# Editing a minibinder against a betaproteobacterial ATP-binding protein

Our target is an ATP-binding protein from Betaproteobacteria.

Target sequence: MHWRIFCECAQDRNVIFYYEGYFSQTIIAAVSDAVKMRTEQVGAANTTRRKLFSSFIEMTQNIIHYSVDAYVTQDNRQFNNEVRHGSICISTQAGRFYLHCANPVNAAVAHQLQQKLEHLRSLTIDDIKREYKRTLRSETPDDSKGAGLGLLTVARDASAPLEFEFTPIENSDHMLFYLKATI

Starting binder: SRERRRRLIREAKFLLEMLRDALEEAKEVIEISAERIRDILNKLRRGEMSREEAERRLERVIRQMKRHLERIIRKIRIIVKLLKKVIRELLQ

Co-folded model of the target and the binder:
């Protein structure tokens, strides 16, 4: 890809922030600071800024939770499950903000996420609020669905249903997971 | 400058509102968890549930509550870290 074409695409979509790499709690905090400043600079309303900031945090925490690509430490060759690879992009158009994230997942996680996201897509905002409370009251022991509260929070704050896609990764059992939130 | 100070105060207010929102999330988790615990203890008291079943369900409620709170606490830590930075800049 010619670099000029990449720059033109980013400008055409009004990309205000992009990060690709390993996410840790320290990285998320530093990136959160940049996102906070960028949303103020582009003049977002405070309610929109709060939803965008909250959704950014939830979506980056989900990268750490779901990404199969854990950082390998150099000194002891161990996977650090608290540091995971992914990407996030924030763009704006016509008064709306878009968060796009991507990370690799294994097939089992892809299946679980697809079921959760298809269910969320069928819900109204009131249904999502009830689903949040029902998840808190759930007698079913499934702690991986506790991470679904982050997705429920993002879906509640979004102005449109969450969009998602899974694509195969060449020469791998893993899928690339894409998620888009409109705020 | 006066404009810099006004901007930093606005940023602090924004972060405090984010913190309030996160604390309301935590309050809801605690309230629902307390409701579930109360229901279990009431059923145990009325003989509608064995002690062993009550212990198992209580352990589950507490474990789930801790996980939900940990998610919210991670968000709070980010907000507080940014707020400390803003306050440090205001004091310069």
């Amino acid at each position: 890809m010619h670099w000029r074409i990449f720059c033109e695409c980013a400008q055409d979509r009004n990309v205000i922030f992009y990060y690709e790499g390993y996410f840790s709690q320290t990285i998320i905090a530093a990136v959160s600071d940049a996102v906070k400043m960028r949303t103020e600079q582009v003049g977002a309303a405070n309610t929109t800024r709060r939803k965008l900031f909250s959704s950014f945090i939830e979506m980056t925490q989900n990268i750490i939770h779901y990404s199969v690509d854990a950082y390998v430490t150099q000194d002891n060759r161990q996977f650090n499950n608290e540091v995971r690879h992914g990407s996030i992009c924030i763009s704006t158009q016509a008064g709306r903000f878009y968060l796009h994230c991507a990370n690799p997942v294994n097939a089992a996680v892809a299946h679980q996420l697809q079921q959760k996201l298809e269910h969320l897509r069928s819900l109204t905002i009131d249904d999502i609020k009830r689903e949040y409370k029902r998840t808190l009251r759930s007698e079913t022991p499934d702690d991986s669905k506790g991470a679904g509260l982050g997705l429920l929070t993002v879906a509640r704050d979004a102005s449109a249903p969450l969009e998602f896609e899974f694509t195969p990764i060449e020469n791998s059992d893993h899928m690339l997971f894409y998620l888009k939130a409109t705020i | 400058s006066r404009e810099r100070r006004r901007r930093l105060i606005r940023e602090a207010k924004f972060l405090l509102e984010m913190l309030r929102d996160a604390l309301e999330e935590a309050k809801e988790v605690i309230e629902i968890s307390a409701e579930r615990i109360r229901d279990i203890l009431n059923k145990l008291r009325r003989g509608e549930m064995s002690r062993e079943e009550a212990e198992r369900r209580l352990e589950r409620v507490i474990r789930q509550m801790k996980r939900h709170l940990e998610r919210i606490i991670r968000k709070i830590r980010i907000i507080v870290k940014l707020l400390k930075k803003v306050i440090r800049e205001l004091l310069q």

Every structure and binding outcome here is a computed prediction, not a measurement.

## 1. Positions 32 and 35

We begin on the binder's first helix, with I to M at position 32 and E to M at position 35. I32 rests against the target's K133, L136 and R137, and E35 forms a salt bridge with that arginine.

If we introduce these edits, the predicted verdict is impairment, so the starting design remains our incumbent, the best so far. M32 loses K133, and M35 finds no steady partner. The missing charge pair may matter, but we cannot separate the edits.

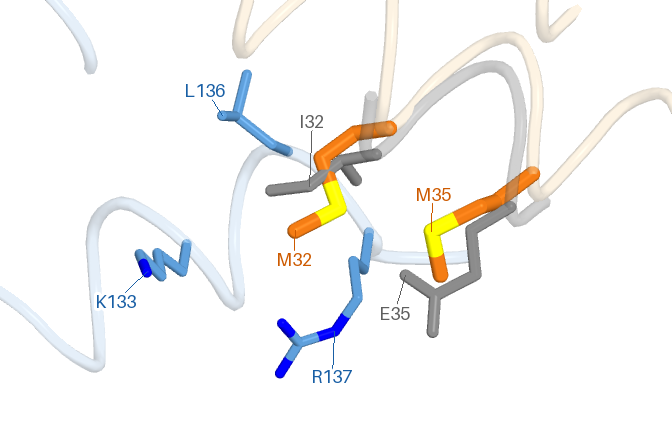
I to M at position 32 and E to M at position 35 near target K133, L136 and R137, with old side chains gray, new ones orange and target residues blue. Each close-up shows one of several predicted models, with close polar atoms joined by dashes; the text follows the consensus of the predictions, so the two can differ.

## 2. Positions 67 and 85

On the second helix, we try R to F at position 67 and K to A at position 85. R67 touches the target's D143, while K85 pairs with its D33.

The modelled outcome is a less stable complex, and we keep the incumbent. F67 moves to target H65 and G146, and A85 has no lasting contact. Removing two positive charges beside acidic residues is a plausible cost.

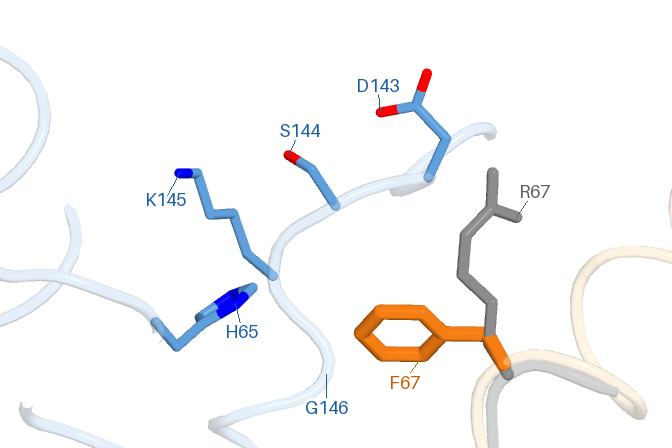
R to F at position 67, with target H65 and D143 through G146.

## 3. Positions 25 and 82

Now take E to A at position 25 and L to Y at position 82. On the first helix, E25 sits near a like charge, the target's E58. On the second, L82 lies against target S32, D33 and F53.

Predicted binding is weaker, so both edits go. A25 has no steady partner, while Y82 adds target K36 and hydrogen bonds to the target's backbone. Binder R10 loses its salt bridge to target E40, so changes elsewhere may offset these apparent gains.

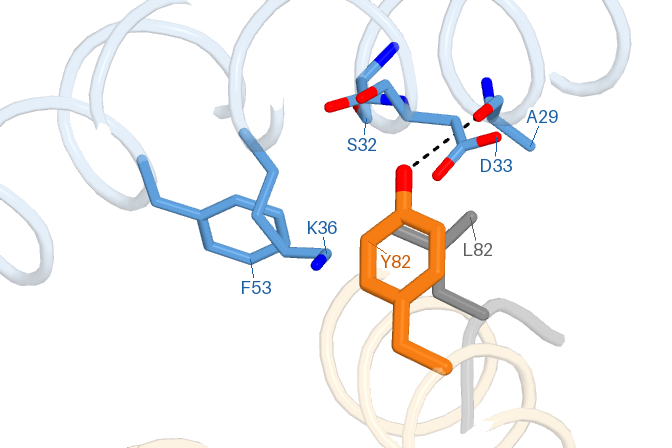
L to Y at position 82, with target A29, S32, D33, K36 and F53.

## 4. Positions 71 and 82

This step combines R to E at position 71 with L to V at position 82. From the second helix, R71 pairs with the target's E58, hydrogen-bonds to Y132 and touches L149. L82 meets target S32, D33 and F53.

Against the incumbent, the pair is predicted to be worse, and we drop it. E71 only grazes target G148 through G150, and V82 no longer reaches F53. Either the charge reversal or the smaller side chain could be responsible.

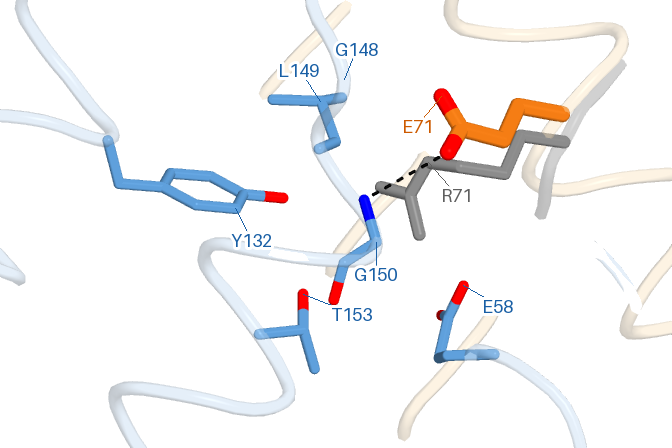
R to E at position 71, with target E58, Y132, G148, L149, G150 and T153.

## 5. Positions 17 and 67

Consider E to A at position 17 and R to Q at position 67. E17, on the first helix, just brushes the target's R50, and R67 touches its D143.

With these edits, we expect essentially no change in binding, and the incumbent stays. A17 still skims R50, while Q67 settles against target K145. Neither original side chain seems essential here.

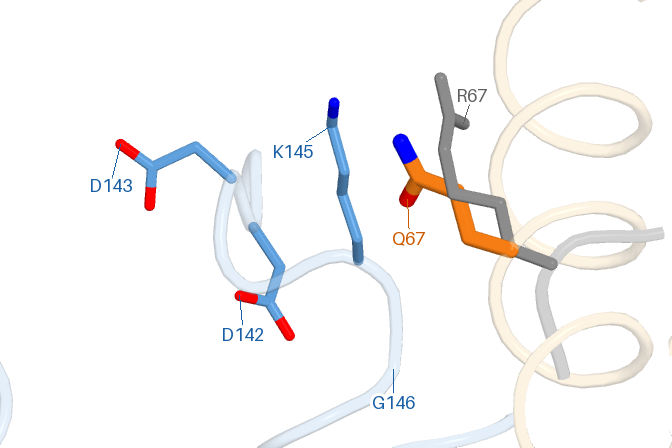
R to Q at position 67, with target D142, D143, K145 and G146.

## 6. Position 11

Here we make E to V at position 11, early in the first helix. The glutamate forms a salt bridge with the target's K36 but also lies near its acidic E40.

The edit destabilizes the computed complex, so we discard it. Valine still touches K36 but has no charge to offer. The salt bridge is apparently worth more than relief from E40.

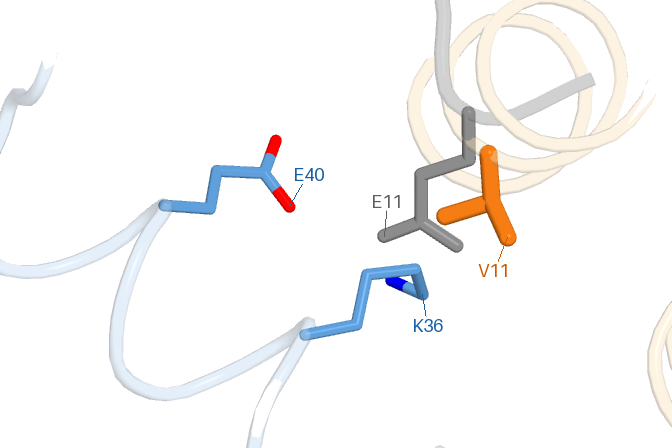
E to V at position 11, with target K36 and E40.

## 7. Position 68

We turn to H to Y at position 68, midway along the second helix, where histidine nestles against the target's L136 and L149.

Binding after this edit is predicted to be stronger, and Y68 enters the incumbent. Tyrosine keeps both leucines and adds target G146, while new hydrogen bonds appear elsewhere in the interface. The larger ring probably covers this nonpolar patch more fully.

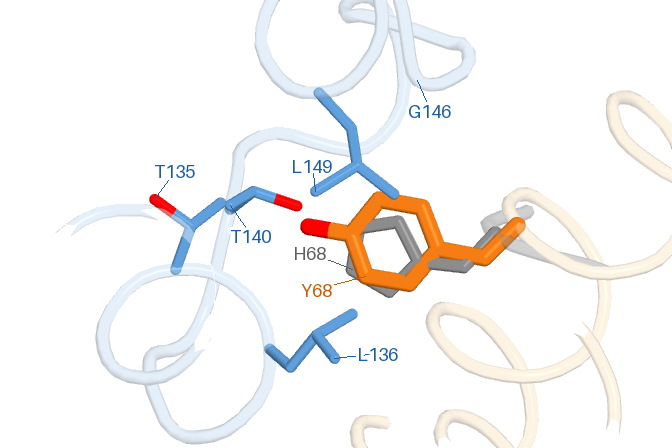
H to Y at position 68, with target T135, L136, T140, G146 and L149.

## 8. Positions 35 and 85

Our edits are E to D at position 35 and K to L at position 85. Both original residues make salt bridges, to the target's R137 and D33 respectively.

The computed comparison favors the incumbent, which we keep. D35 preserves its bridge, whereas L85 hardly reaches D33. That casts suspicion on position 85, though the shorter acid could contribute too.

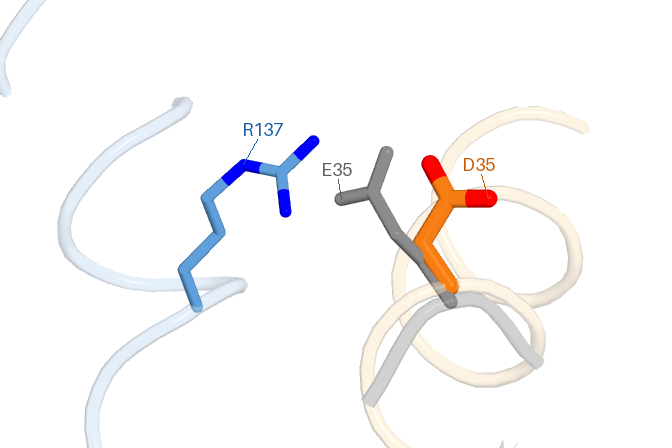
E to D at position 35, with target R137.

## 9. Positions 67 and 85

Take R to K at position 67 with K to Y at position 85. In the current incumbent, R67 hydrogen-bonds to the target loop at T140 and P141 and pairs with D142. K85 pairs with target D33.

If we make both edits, predicted binding suffers, so neither stays. K67 only brushes the loop, and Y85 has no steady contact. All three replacements of K85 have lost its bridge and fared worse, but each came with another edit.

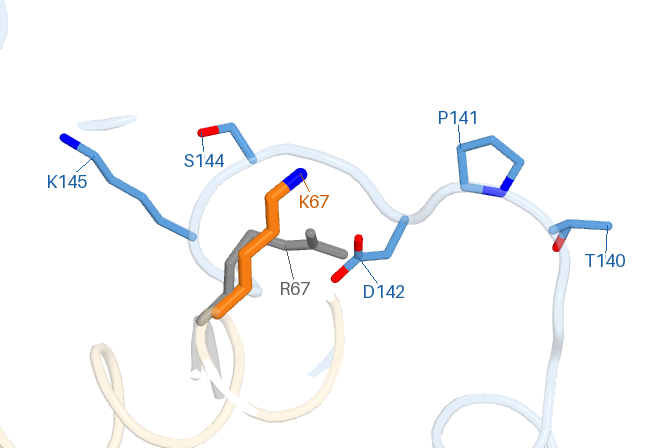
R to K at position 67, with target T140, P141, D142, S144 and K145.

## 10. Positions 17 and 82

Now we try E to D at position 17 and L to W at position 82. Here E17 hydrogen-bonds to the target's N46 and pairs with R50, while L82 contacts target S32, D33, K36 and F53.

The outcome is a more stable modelled complex, and both edits join the incumbent. D17 has only a faint contact with R50. W82 lies against S32, K36 and F53 and hydrogen-bonds to D33. Its broad ring and NH donor may suit this mixed surface, but the gain belongs to the pair. Remember that tyrosine, with a different partner edit, brought no predicted gain.

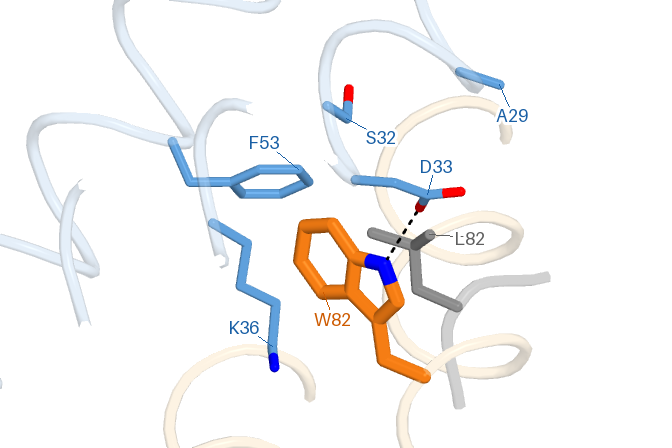
L to W at position 82, with target A29, S32, D33, K36 and F53.

## 11. Positions 25 and 67

This step brings E to D at position 25 and R to N at position 67. E25 still sits near the target's E58, while R67 pairs with its D142 and touches K145.

Predicted binding is stronger, and we carry both edits forward. D25 trades the like-charge encounter for a salt bridge with target R156, something alanine could not offer. N67 keeps only K145. The new bridge is an appealing explanation, although neither edit is tested alone.

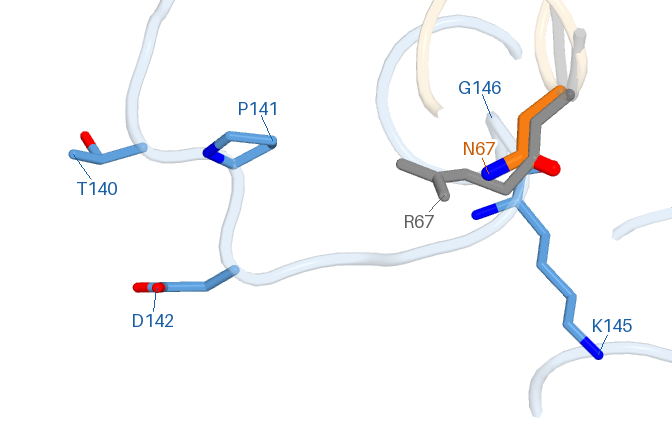
R to N at position 67, with target T140, P141, D142, K145 and G146.

## 12. Position 18

Let us look at M to V at position 18, on the first helix. Methionine leans on the target's R50 and F53.

Valine is computed to do worse than the incumbent, so M18 stays. The partners are the same, leaving no obvious local explanation. A short, branched side chain may fit less snugly, and it also favors helices less. Elsewhere, binder R36 loses its bridge to target E139.

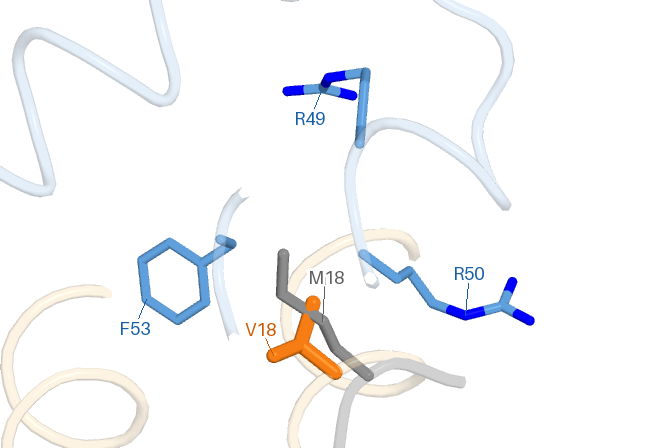
M to V at position 18, with target R49, R50 and F53.

## 13. Position 71

Here is R to S at position 71. The arginine now pairs with the target's E58, lies against Q61 and G146, and hydrogen-bonds to N62 and the backbones of E58 and G146.

If serine goes in, the predicted verdict is impairment, and we keep arginine. Only a glancing contact with E58 survives. Serine presumably lacks the reach and charge to hold this network together.

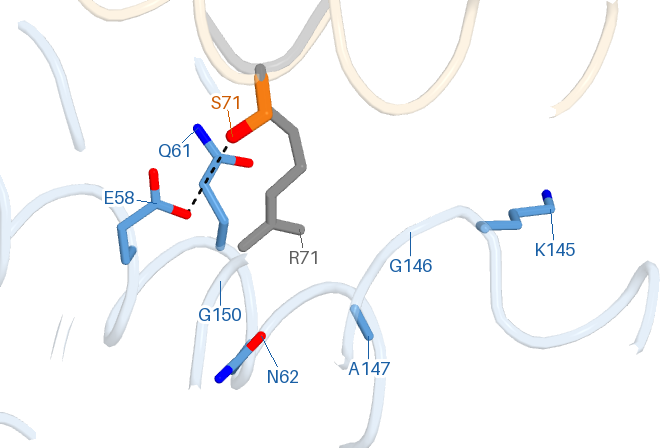
R to S at position 71, with target E58, Q61, N62, K145, G146, A147 and G150.

## 14. Positions 17 and 25

We try D to K at position 17 and D to H at position 25. D17 touches the target's R50, and D25 pairs with its R156.

Together they destabilize the predicted complex, and the incumbent stands. Neither new residue holds a steady contact, and binder D21 loses its bridge to R50. Acids probably suit these target arginines better.

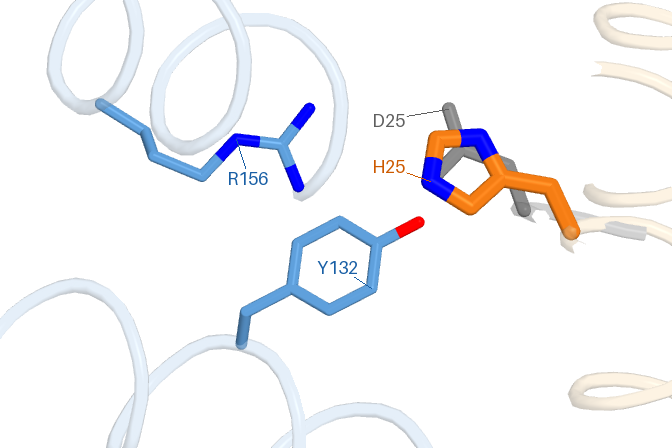
D to H at position 25, with target Y132 and R156.

## 15. Positions 14 and 64

Consider F to Q at position 14 and Q to F at position 64. On the first helix, F14 lies across the target's N46, R49 and R50. On the second, Q64 skims target S138 and P141.

Binding after these edits is predicted to be far weaker, and we reject them. Q14 keeps N46 and hydrogen-bonds to R49 but loses R50. F64 gains target T135, L136 and D142. Losing the ring at 14 may be costly, or the ring at 64 may crowd the target's loop.

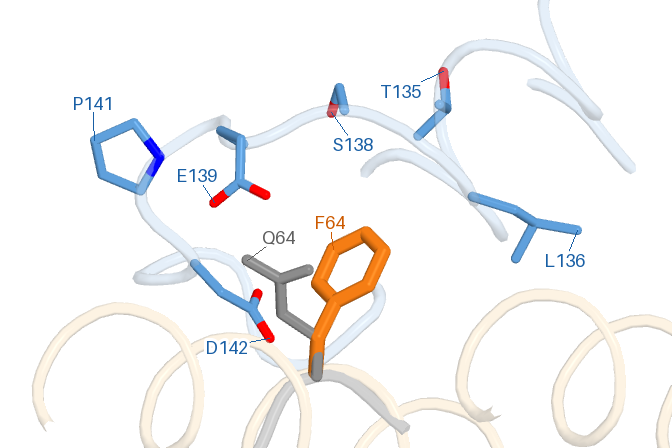
Q to F at position 64, with target T135, L136, S138, E139, P141 and D142.

## 16. Positions 64 and 75

Now take Q to M at position 64 and K to F at position 75. Q64 has little contact with the target. K75, on the second helix, runs along target F53, S54, I57 and E58, hydrogen-bonding to S54 and pairing with E58.

The pair compares unfavorably in the prediction, so the incumbent holds. M64 touches target D142. F75 keeps much of the packing but loses both polar links. Lysine likely fits because it supplies a nonpolar stem and a charged tip, though M64 may share the blame.

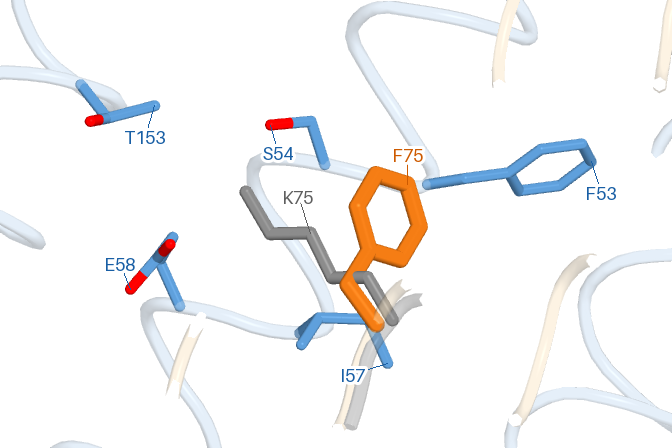
K to F at position 75, with target F53, S54, I57, E58 and T153.

## 17. Positions 28 and 71

Our edits are E to L at position 28 and R to Q at position 71. E28, on the first helix, pairs with the target's K133 and touches L136. R71 holds its network around target E58.

With both introduced, we expect impaired binding, and neither is kept. L28 adds target Y132 but loses the salt bridge. Q71 hydrogen-bonds to the backbone of target K145 and G146, giving up E58, Q61 and N62. As with serine, the loss of that network probably contributes.

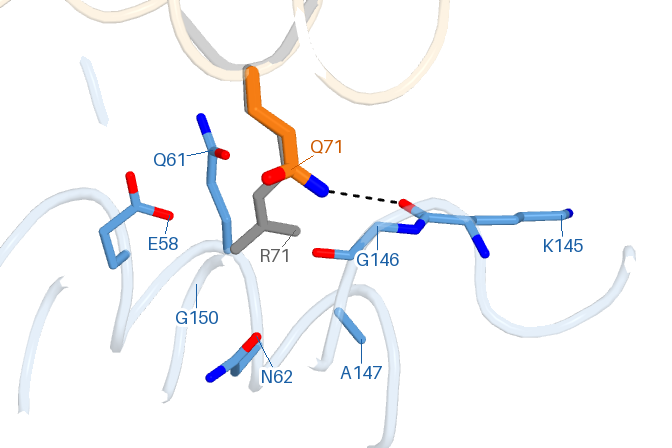
R to Q at position 71, with target E58, Q61, N62, K145, G146, A147 and G150.

## 18. Position 11

Take E to D at position 11, where glutamate pairs with the target's K36 close to its E40.

The modelled complex is less stable, so E11 stays. Aspartate loses the bridge but remains near E40. Together with valine, this suggests that the position needs both negative charge and reach.

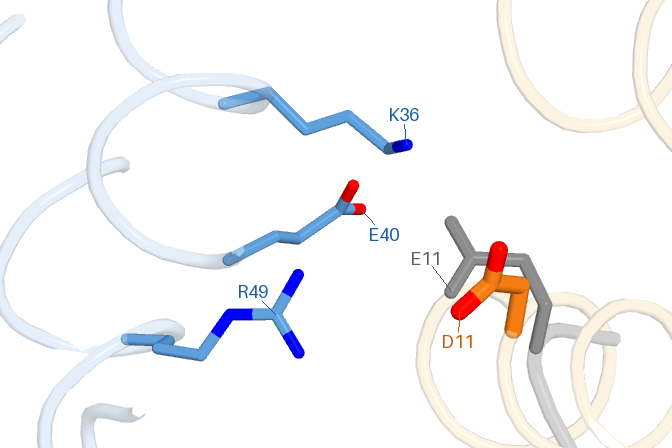
E to D at position 11, with target K36, E40 and R49.

## What this target wants

Our best design is the incumbent from step 11, with a confidently modelled interface and far better predicted binding than the start. It carries E to D at positions 17 and 25, R to N at position 67, H to Y at position 68 and L to W at position 82.

Final binder: SRERRRRLIREAKFLLDMLRDALEDAKEVIEISAERIRDILNKLRRGEMSREEAERRLERVIRQMKNYLERIIRKIRIIVKWLKKVIRELLQ

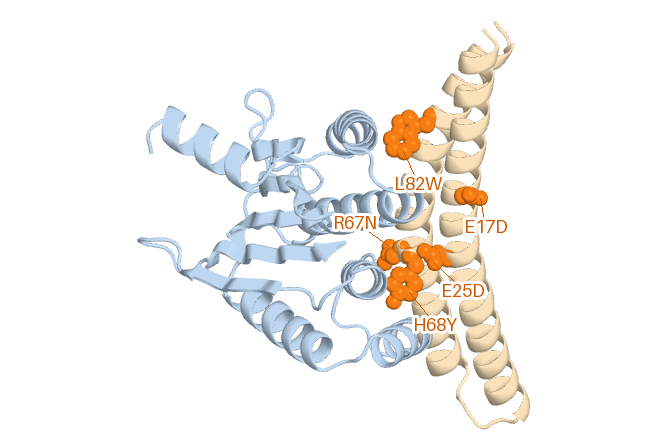
The final complex, with the target pale blue, the binder pale orange and side chains that differ from the start as orange spheres.

The single edits give our clearest lessons. The predictions favor binder Y68 against the target's L136 and L149, R71 reaching into the polar site around target E58, M18 over target R50 and F53, and E11, long enough to pair with target K36.

The paired edits give more tentative support to large rings at binder positions 14 and 82, specifically F14 and W82, and to K75 beside target S54 and E58. They also favor acids along the first helix facing the target's basic residues: D25 with R156, E28 with K133 and E35 with R137. Position 67 accepts a neutral amide.

The predictions discourage shortening the side chains at 11, 18 and 71, or trading a salt bridge for nonpolar contact alone. On this target, they favor packing that comes with well-placed charges.